Engineer: The target is a DUF2203 family protein from the Nitrospinae/Tectomicrobia group: MSKKYFTVEEANRLLPEIIPILRRLMRLHRSISTIAPREVKRLARSRAQNGGSAQGNRYLHDYRQFRSWLLRLQEMGVLLKDVEQGLIDFPHLREGREVYLCWQLGEKGITYWHEIHAGYAGRQPL

The starting binder is a nanobody: QVQLQESGGGLEQAGDSLRLSCAASGLNFIFDPSGWFRQAPGKEREFVAYINEVLETTYYTNSVKGRFTISRDNAKNTVYLQMNSLKPEDTAVYYCARSRSLGDSTSEGYYDYWGQGTQVTVSS

Computed backbone of the complex, before any changes:
């Protein structure tokens, strides 16, 4: 498996494509998350029995769309770290070691990095 | 408040099977990837398996592939590790973990919530 490492410039160039995908994921996540875990199992059985509901049909559509957009991000090599806060990490090599470039929805560009285990709270200016 | 609690550990003979459970409370999201890690005495904690239901992926470290199976029951908010054909080298404290991140990872730093661990001991 080859791992994509981003320069700051490469990550910044992807942001215009990432932003609309992330906004879709956030919207879809909110829609799907109104369904309690027990209801997910019931909706799956309803679909199999040809009796779907408007709620069940919307859930299935949104779930498939969510999965599709999440796969798209994964194929680009970026990491969705918190869909509710809109946090994206980019694998990056800094002085020969792996770190993450860190970006949150609303920031104009990539200006932070952090150690793999530190997360958003431990991010440092570039 | 998120809490993860492992159960099902114990003393087994080589070749036996054991099923670990990890119940979560305070989480109500069906998307959070789940993983199992283990730590043998004197060693660093290592990845065992993960499941990501959204991406429909599972992954196992090579030493357990074909013997261990990870699964998830979202209605019970519980993750399982079925361990078949146990070997003495499977002896470790087993930890379950959950991540708010929605991708896949074998990295320990990917996971945000951890259980306290359950001891599995396999005698030869």
């Amino acid at each position: 498996m080859s791992k994509k490492y981003f320069t700051v410039e490469e990550a910044n160039r992807l942001l215009p494509e990432i932003i609309p995908i992330l906004r879709r994921l956030m919207r879809l996540h909110r829609s799907i998350s109104t369904i309690a875990p027990r209801e997910v199992k019931r909706l799956a059985r309803s679909r199999a029995q040809n009796g779907g509901s408007a709620q069940g049909n919307r859930y299935l559509h949104d779930y498939r769309q969510f999965r599709s957009w999440l796969l798209r991000l994964q194929e680009m090599g970026v990491l969705l770290k918190d869909v509710e806060q809109g946090l994206i990490d980019f694998p990056h090599l800094r002085e020969g070691r792996e770190v993450y470039l860190c970006w949150q929805l609303g920031e104009k560009g990539i200006t932070y990095w952090h150690e793999i285990h530190a997360g958003y709270a431990g991010r440092q200016p570039l | 408040q998120v809490q993860l609690q492992e159960s099902g550990g114990g003393l087994e003979q080589a070749g036996d099977s054991l099923r670990l459970s990890c119940a979560a409370s305070g989480l109500n999201f069906i998307f959070d990837p789940s993983g199992w890690f283990r730590q043998a005495p004197g060693k660093e904690r290592e990845f065992v398996a993960y499941i990501n239901e959204v991406l429909e992926t599972t992954y196992y470290t090579n030493s357990v592939k074909g013997r261990f199976t990870i699964s998830r029951d979202n209605a019970k908010n519980t993750v399982y590790l079925q361990m078949n054909s146990l070997k003495p080298e499977d002896t470790a404290v087993y930890y379950c973990a959950r991540s708010r991140s929605l991708g896949d990872s074998t990295s320990e730093g990917y996971y945000d919530y951890w259980g306290q661990g359950t001891q599995v001991t396999v005698s030869s």

Where do they meet?

Analyst: The target offers a helical face, including His29, Tyr63, Phe66 and Leu70, beside a strand running from Leu79 to Asp82 and a loop around His117. Numbering is sequential along each chain, without an antibody scheme. Both the structures and the effects of mutations are computed rather than measured.

Engineer: Round 1 gives the binder Phe29Tyr, Phe31Leu and Ser101Gln. What happens?

Analyst: Predicted affinity decreases. In the baseline, our best design so far, CDR1's Phe29 and Phe31 rest against target His29 and Tyr63, while CDR3's Ser101 hydrogen-bonds to the backbone of target Lys81. The variant cannot be placed reliably, so its contacts are unknown.

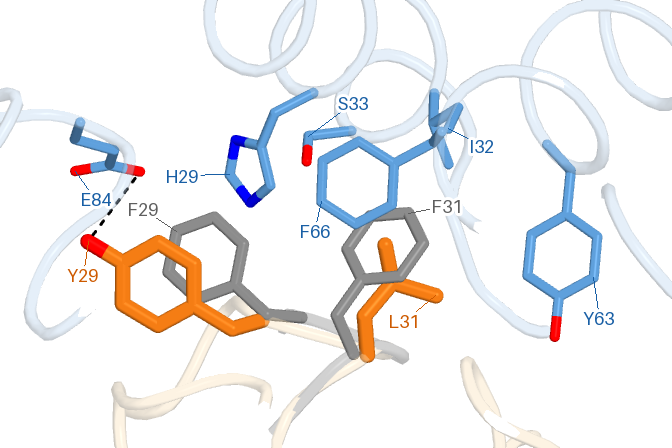
Phe31Leu and Phe29Tyr near target His29 and Tyr63, with old side chains gray, new ones orange and target residues blue. In every panel, a dashed line is a polar contact in that particular model; some don't hold up in repeat predictions, and the text doesn't count them.

Engineer: What about Asn28Ile, Glu56Leu and Ser101Ile in round 2?

Analyst: They are predicted to weaken binding. Asn28 has no stable contact to lose, but leucine cannot keep the salt bridge between CDR2's Glu56 and target Arg67, and isoleucine lacks Ser101's hydroxyl. Either loss might matter, though no dependable pose emerges.

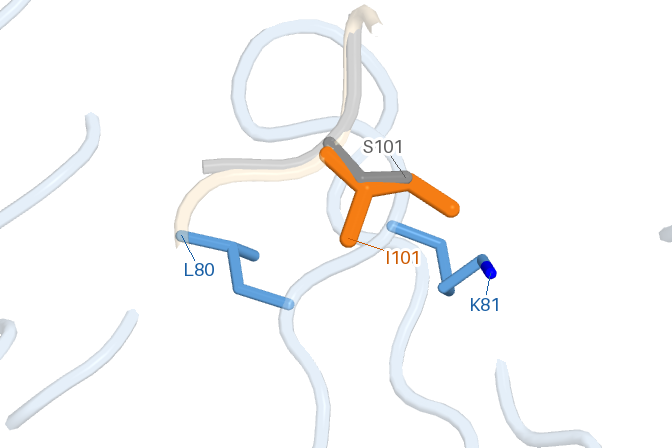
Ser101Ile overlaid on the baseline pose beside target Leu80 and Lys81.

Engineer: Round 3 tries Glu53Trp, Arg100Lys and Ser101Glu.

Analyst: That set is computed to be unfavorable. Baseline Glu53 makes a backbone hydrogen bond to target Tyr63, and Arg100 pairs with target Asp82. Lysine keeps the positive charge, while glutamate at 101 might repel that aspartate, but the new arrangement is unresolved.

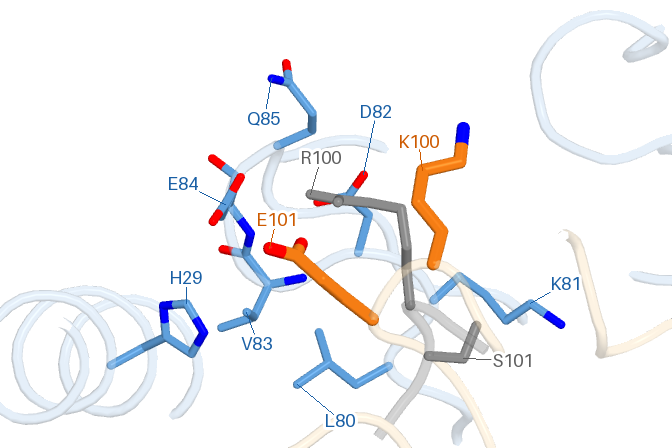
Ser101Glu and Arg100Lys on the baseline pose near target Lys81, Asp82 and Glu84.

Engineer: And round 4, with Phe29Tyr, Phe31Val and Tyr110Val?

Analyst: These are predicted to impair binding, and the placement is uncertain. Valine may be too short to replace Phe31 against target Tyr63, although CDR3's Tyr110, which grazes target Lys81, loses its ring too.

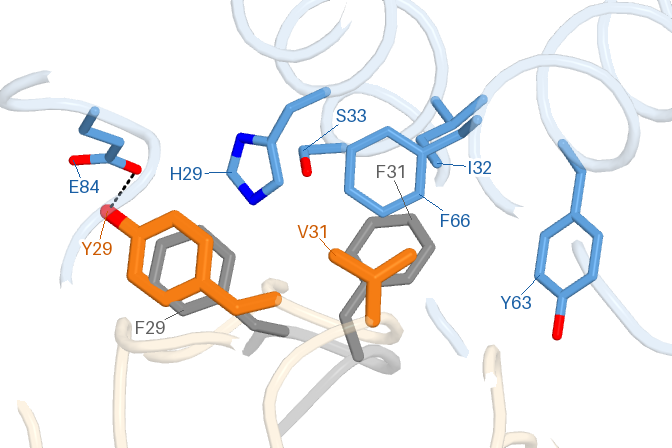
Phe31Val and Phe29Tyr with target His29, Tyr63 and Phe66.

Engineer: Round 5 combines Phe31Arg, Asp104Ser and Gly109Ser.

Analyst: Predicted affinity falls. In the baseline CDR3, Asp104 only brushes target Gln74, and Gly109's backbone bonds to target His117. Arginine at 31 brings charge to an aromatic contact, a plausible cost that cannot be confirmed without a reliable pose.

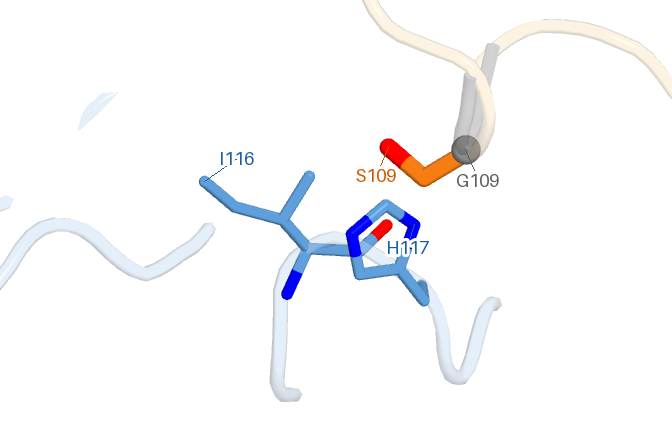
Gly109Ser superimposed on the baseline pose by target Ile116 and His117.

Engineer: How do Phe31Arg, Ser107Asp and Gly109Glu fare in round 6?

Analyst: They are also predicted to weaken binding, with no settled geometry. Phe31's ring is again removed, and Ser107, at the edge of target Ile116, becomes charged. Sharing Phe31Arg with round 5 makes that mutation a suspect without isolating it.

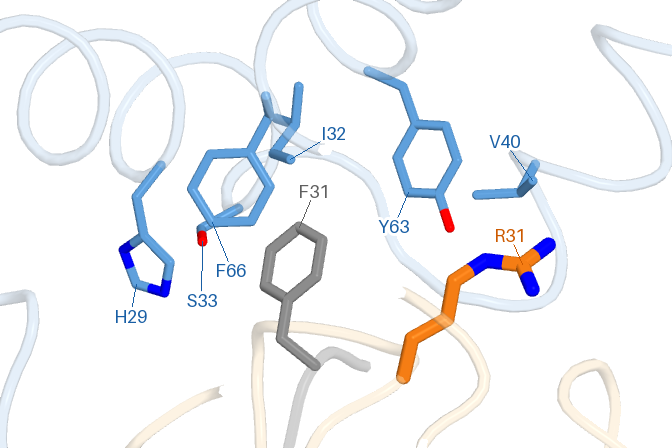
Phe31Arg among target His29, Ile32, Tyr63 and Phe66.

Engineer: Round 7 brings Phe31Ser, Ser101His and Gly103Arg.

Analyst: The combination is computed to be unfavorable. Serine gives up Phe31's hydrophobic bulk, while histidine and arginine may crowd the target strand, where binder Gly103 lightly meets target Leu80. The model cannot position this variant with confidence.

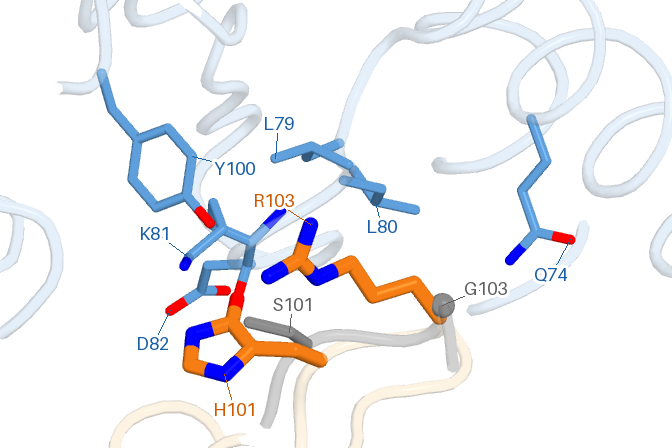
Ser101His and Gly103Arg by target Leu79, Leu80 and Lys81.

Engineer: Round 8 tries Ile30Ser, Ser101Ala and Gly103Ser.

Analyst: Predicted affinity increases, and all three enter the baseline. Ala101 lies against target Lys81 and bonds to it backbone to backbone, needing no hydroxyl. Ser103 contacts target Leu79 and hydrogen-bonds to Leu80's backbone. Ser30 gives up most of isoleucine's packing against target Pro37 and Val40, and binder Glu53 and Leu55 lose backbone hydrogen bonds. A closer fit along the strand plausibly outweighs those losses.

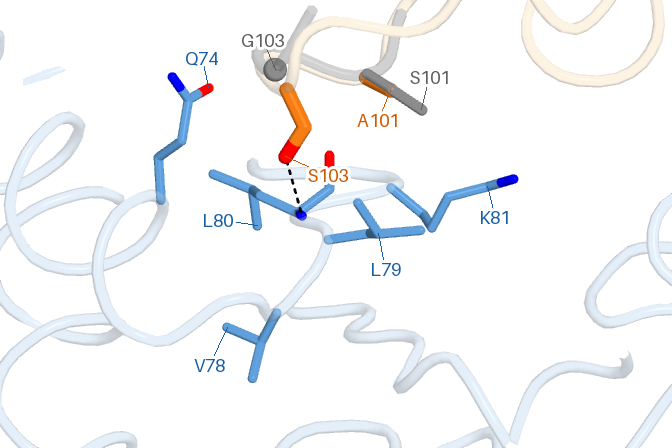
Ser101Ala and Gly103Ser alongside target Leu79, Leu80 and Lys81.

Engineer: What follows from Val54Pro, Tyr59Phe and Leu102Pro in round 9?

Analyst: Predicted affinity drops sharply. Baseline Val54 and Leu102 both press on target Phe66 and Leu70, with backbone bonds to target Arg67 and Leu80 respectively; binder Tyr59 is peripheral. Proline restricts the backbone and lacks an amide hydrogen, so it may disrupt these anchors. No trustworthy pose remains.

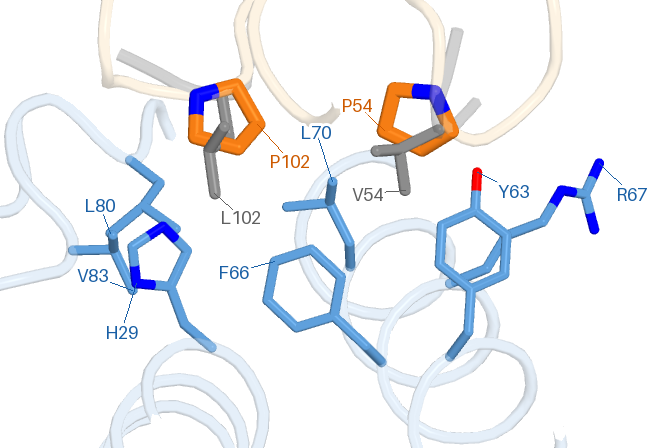
Leu102Pro and Val54Pro overlaid on the baseline pose near target Phe66, Leu70 and Leu80.

Engineer: Round 10 has Phe29Tyr, Phe31Met and Leu55Phe.

Analyst: They are predicted to impair binding severely. Baseline Phe29 now lacks a steady contact, Phe31 meets target Ile32 and Tyr63, and CDR2's Leu55 nestles against target Leu70 and Leu71. A rigid ring may fit those leucines poorly, but the variant's placement is too uncertain to tell.

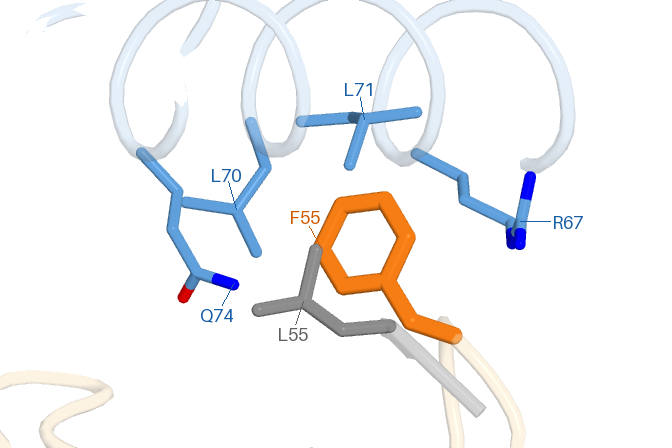
Leu55Phe on the baseline pose beside target Leu70 and Leu71.

Engineer: And Ser30Glu, Phe31Leu and Leu55Gly in round 11?

Analyst: That trio is computed to be strongly unfavorable, leaving no clear pose. Glycine removes Leu55's hydrophobic side chain and loosens the loop, while glutamate puts charge near target Pro37. Neither effect can be separated from that of Phe31Leu.

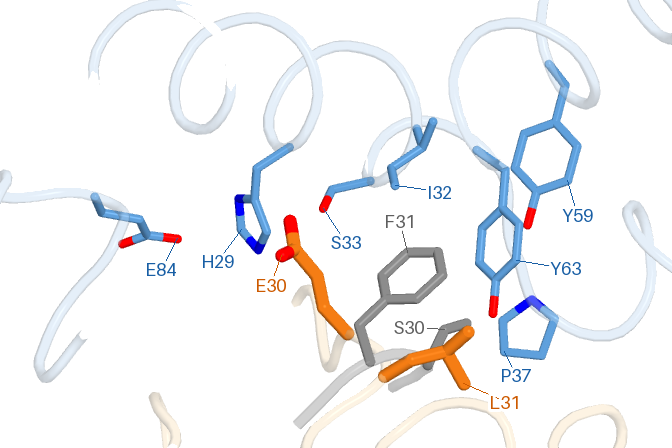
Phe31Leu and Ser30Glu overlaid on the baseline pose near target Ile32, Pro37 and Tyr63.

Engineer: Round 12 introduces Glu53Met, Ser103Trp and Tyr110Trp.

Analyst: Predicted affinity decreases greatly. Baseline Glu53 hardly reaches target Tyr63, but Ser103 and Tyr110 both lean on target Leu79. Two tryptophans could overcrowd that spot, and Ser103's hydroxyl disappears. Their own contacts are unresolved.

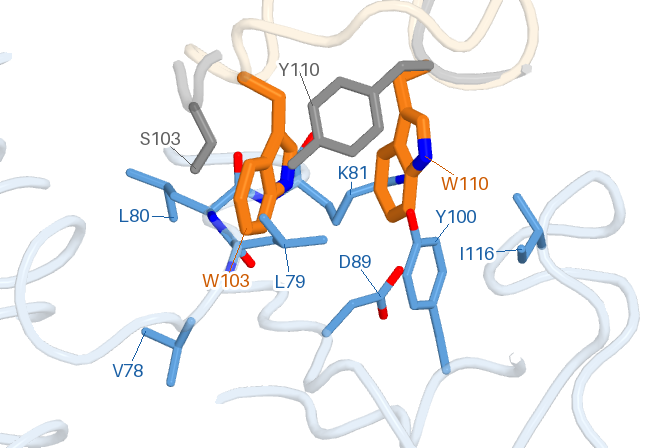
Ser103Trp and Tyr110Trp on the baseline pose around target Leu79 and Lys81.

Engineer: Round 13 combines Phe31Leu, Arg100Lys and Ser107Val.

Analyst: They are predicted to strengthen binding greatly and are carried forward. The pose shifts, and Leu31 reaches target His29 and Phe66 as well as Ile32 and Tyr63. Where Arg100 paired with target Asp82, Lys100 forms a salt bridge with target Glu84 and a backbone bond with Val83. Val107 turns a glancing contact with target His117 into packing, and binder Asp32 gains a hydrogen bond to target His29.

Leucine's branched shape may suit this hydrophobic patch. Yet Phe31Leu and Arg100Lys both appear in earlier losing sets, so the accompanying mutations evidently matter.

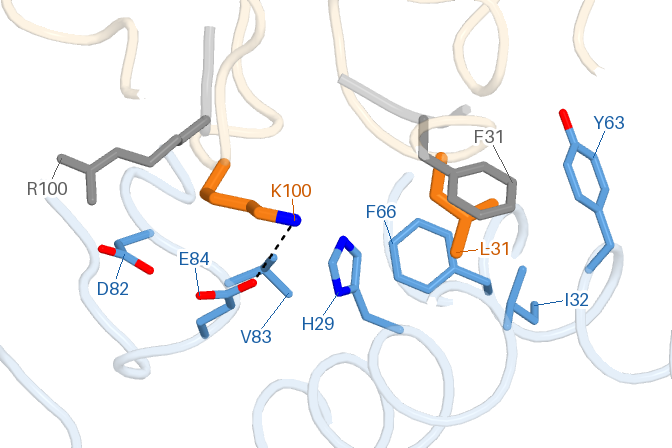
Phe31Leu and Arg100Lys with target His29, Tyr63, Phe66, Val83 and Glu84.

Engineer: What do Asn28Ile, Ser34Leu and Gly109Ser do in round 14?

Analyst: Together they are predicted to improve binding, giving a new baseline. Ile28 trades asparagine's hydrogen bonds with target Ser33 and Ile35 for nonpolar contact with Pro37. Position 34 has no steady target contact before or after, and Ser109 just grazes target Ala118. Binder Arg98 takes over the salt bridge to target Glu84 from Lys100, while Ala101 gains a backbone bond to target Lys81 and Ser103 settles against target Leu80. The benefit may therefore be partly indirect.

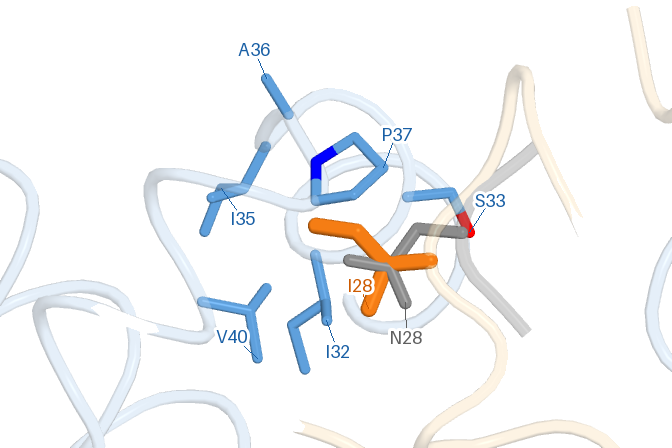
Asn28Ile near target Ser33, Ile35 and Pro37.

Engineer: Round 15 tries Asp32Ser, Glu53Leu and Tyr110Glu.

Analyst: These are predicted to weaken binding. Ser32 loses the bond to target His29, and position 53 still only skims target Tyr63. Glu110 gains a salt bridge with target Lys81, but sacrifices tyrosine's contacts with target Gly119 and Tyr120 and approaches the target's negative Asp89. Binder Arg98 and Lys100 also lose their salt bridges, so the new pairing apparently fails to cover the costs.

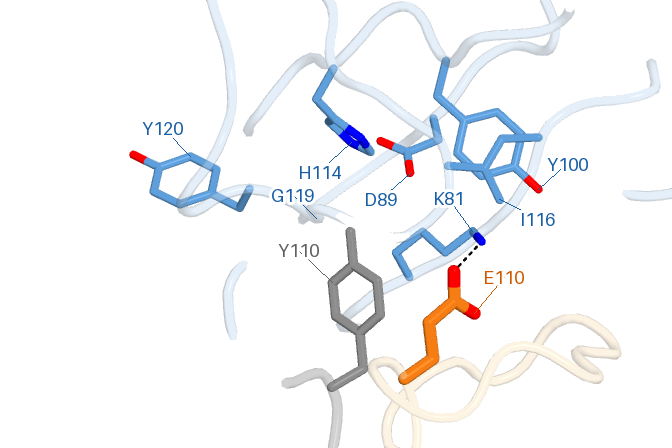
Tyr110Glu among target Lys81, Asp89, Gly119 and Tyr120.

Engineer: And Asp32Ser, Asp104Gly and Tyr110Glu in round 16?

Analyst: Predicted affinity is essentially unchanged, so the baseline stays. Ser32 and Glu110 behave as before, the same salt bridges vanish, and Gly104 drops a faint contact with target Lys81. The difference from round 15 suggests that keeping Glu53 or replacing Asp104 helps, but the contacts do not settle which.

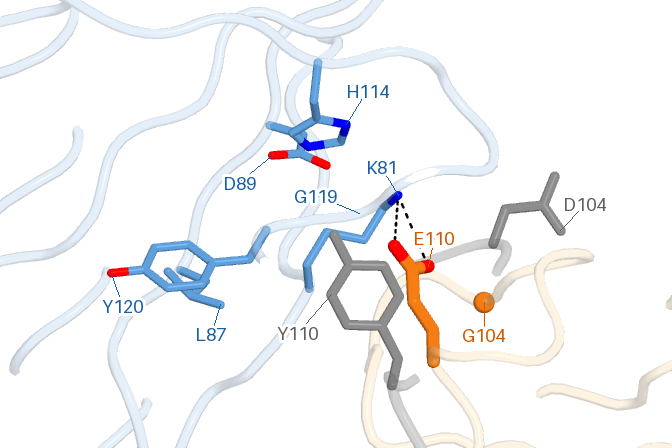
Tyr110Glu and Asp104Gly near target Lys81 and Asp89.

Engineer: Round 17 brings Lys100Tyr, Ala101Trp and Tyr110Asn.

Analyst: The set is computed to be highly unfavorable. In a shifted pose, Trp101 leaves alanine's place at target Lys81 for a patch including target His29, Phe66 and Leu70. It seems to displace existing anchors, since binder Leu31 and Leu102 both lose Phe66. Binder Tyr100 touches target Lys81 but lacks lysine's bonds to Asp82 and Val83, and Asn110 is left with a hydrogen bond to that same Lys81.

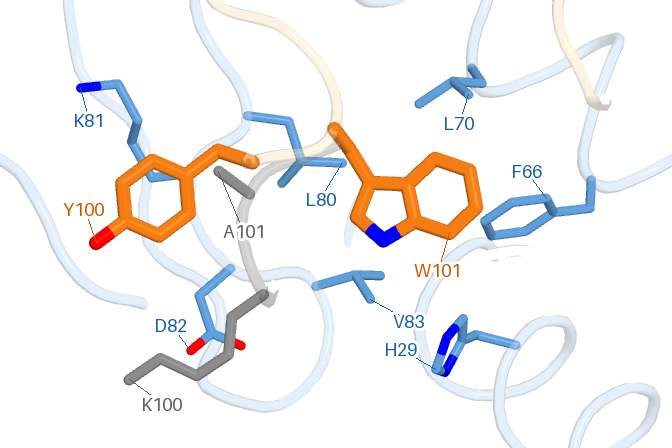
Ala101Trp and Lys100Tyr with target His29, Phe66, Leu80 and Lys81.

Engineer: Which design comes out best overall?

Analyst: The one from round 14, with a confidently modelled interface and far stronger predicted binding than the start. It carries Asn28Ile, Ile30Ser, Phe31Leu, Ser34Leu, Arg100Lys, Ser101Ala, Gly103Ser, Ser107Val and Gly109Ser.

Its sequence is: QVQLQESGGGLEQAGDSLRLSCAASGLIFSLDPLGWFRQAPGKEREFVAYINEVLETTYYTNSVKGRFTISRDNAKNTVYLQMNSLKPEDTAVYYCARSKALSDSTVESYYDYWGQGTQVTVSS

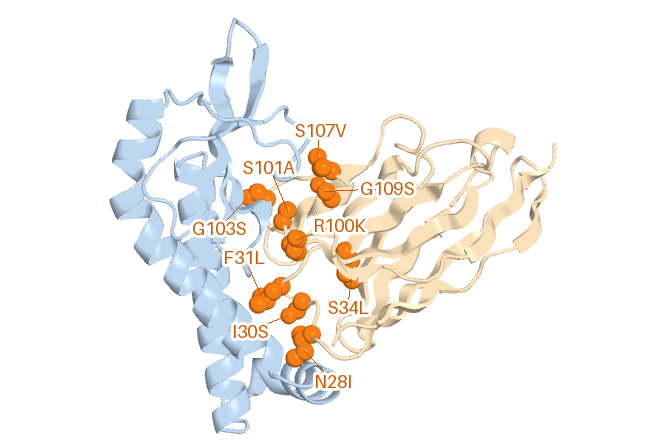
The whole final complex, with the target pale blue, the binder pale orange and side chains that differ from the start as orange spheres.

Engineer: So what does this target want from a binder?

Analyst: The predictions favor medium-sized aliphatic side chains, at binder Leu31, Val54, Leu55 and Leu102, covering the target's helical face around Tyr63, Phe66 and Leu70. They also favor backbone pairing between binder positions 100 to 103 and target Leu80, Lys81 and Val83, with small residues such as alanine at 101 and serine at 103.

Positive charges at binder 98 and 100 complement target Glu84 and Asp82. Around the rim, binder Ile28 and Val107 supply nonpolar contact with target Pro37 and His117, binder Asp32 bonds to target His29, and binder Tyr110 spans target Lys81 and Tyr120.

The predictions disfavor sets that put proline at 54 and 102, bulk at 101 or 103, arginine or small residues at 31, or glycine or phenylalanine at 55. Because every round changes several residues, these are preferences inferred from combinations, and a mutation from a losing set can still belong in a favorable one.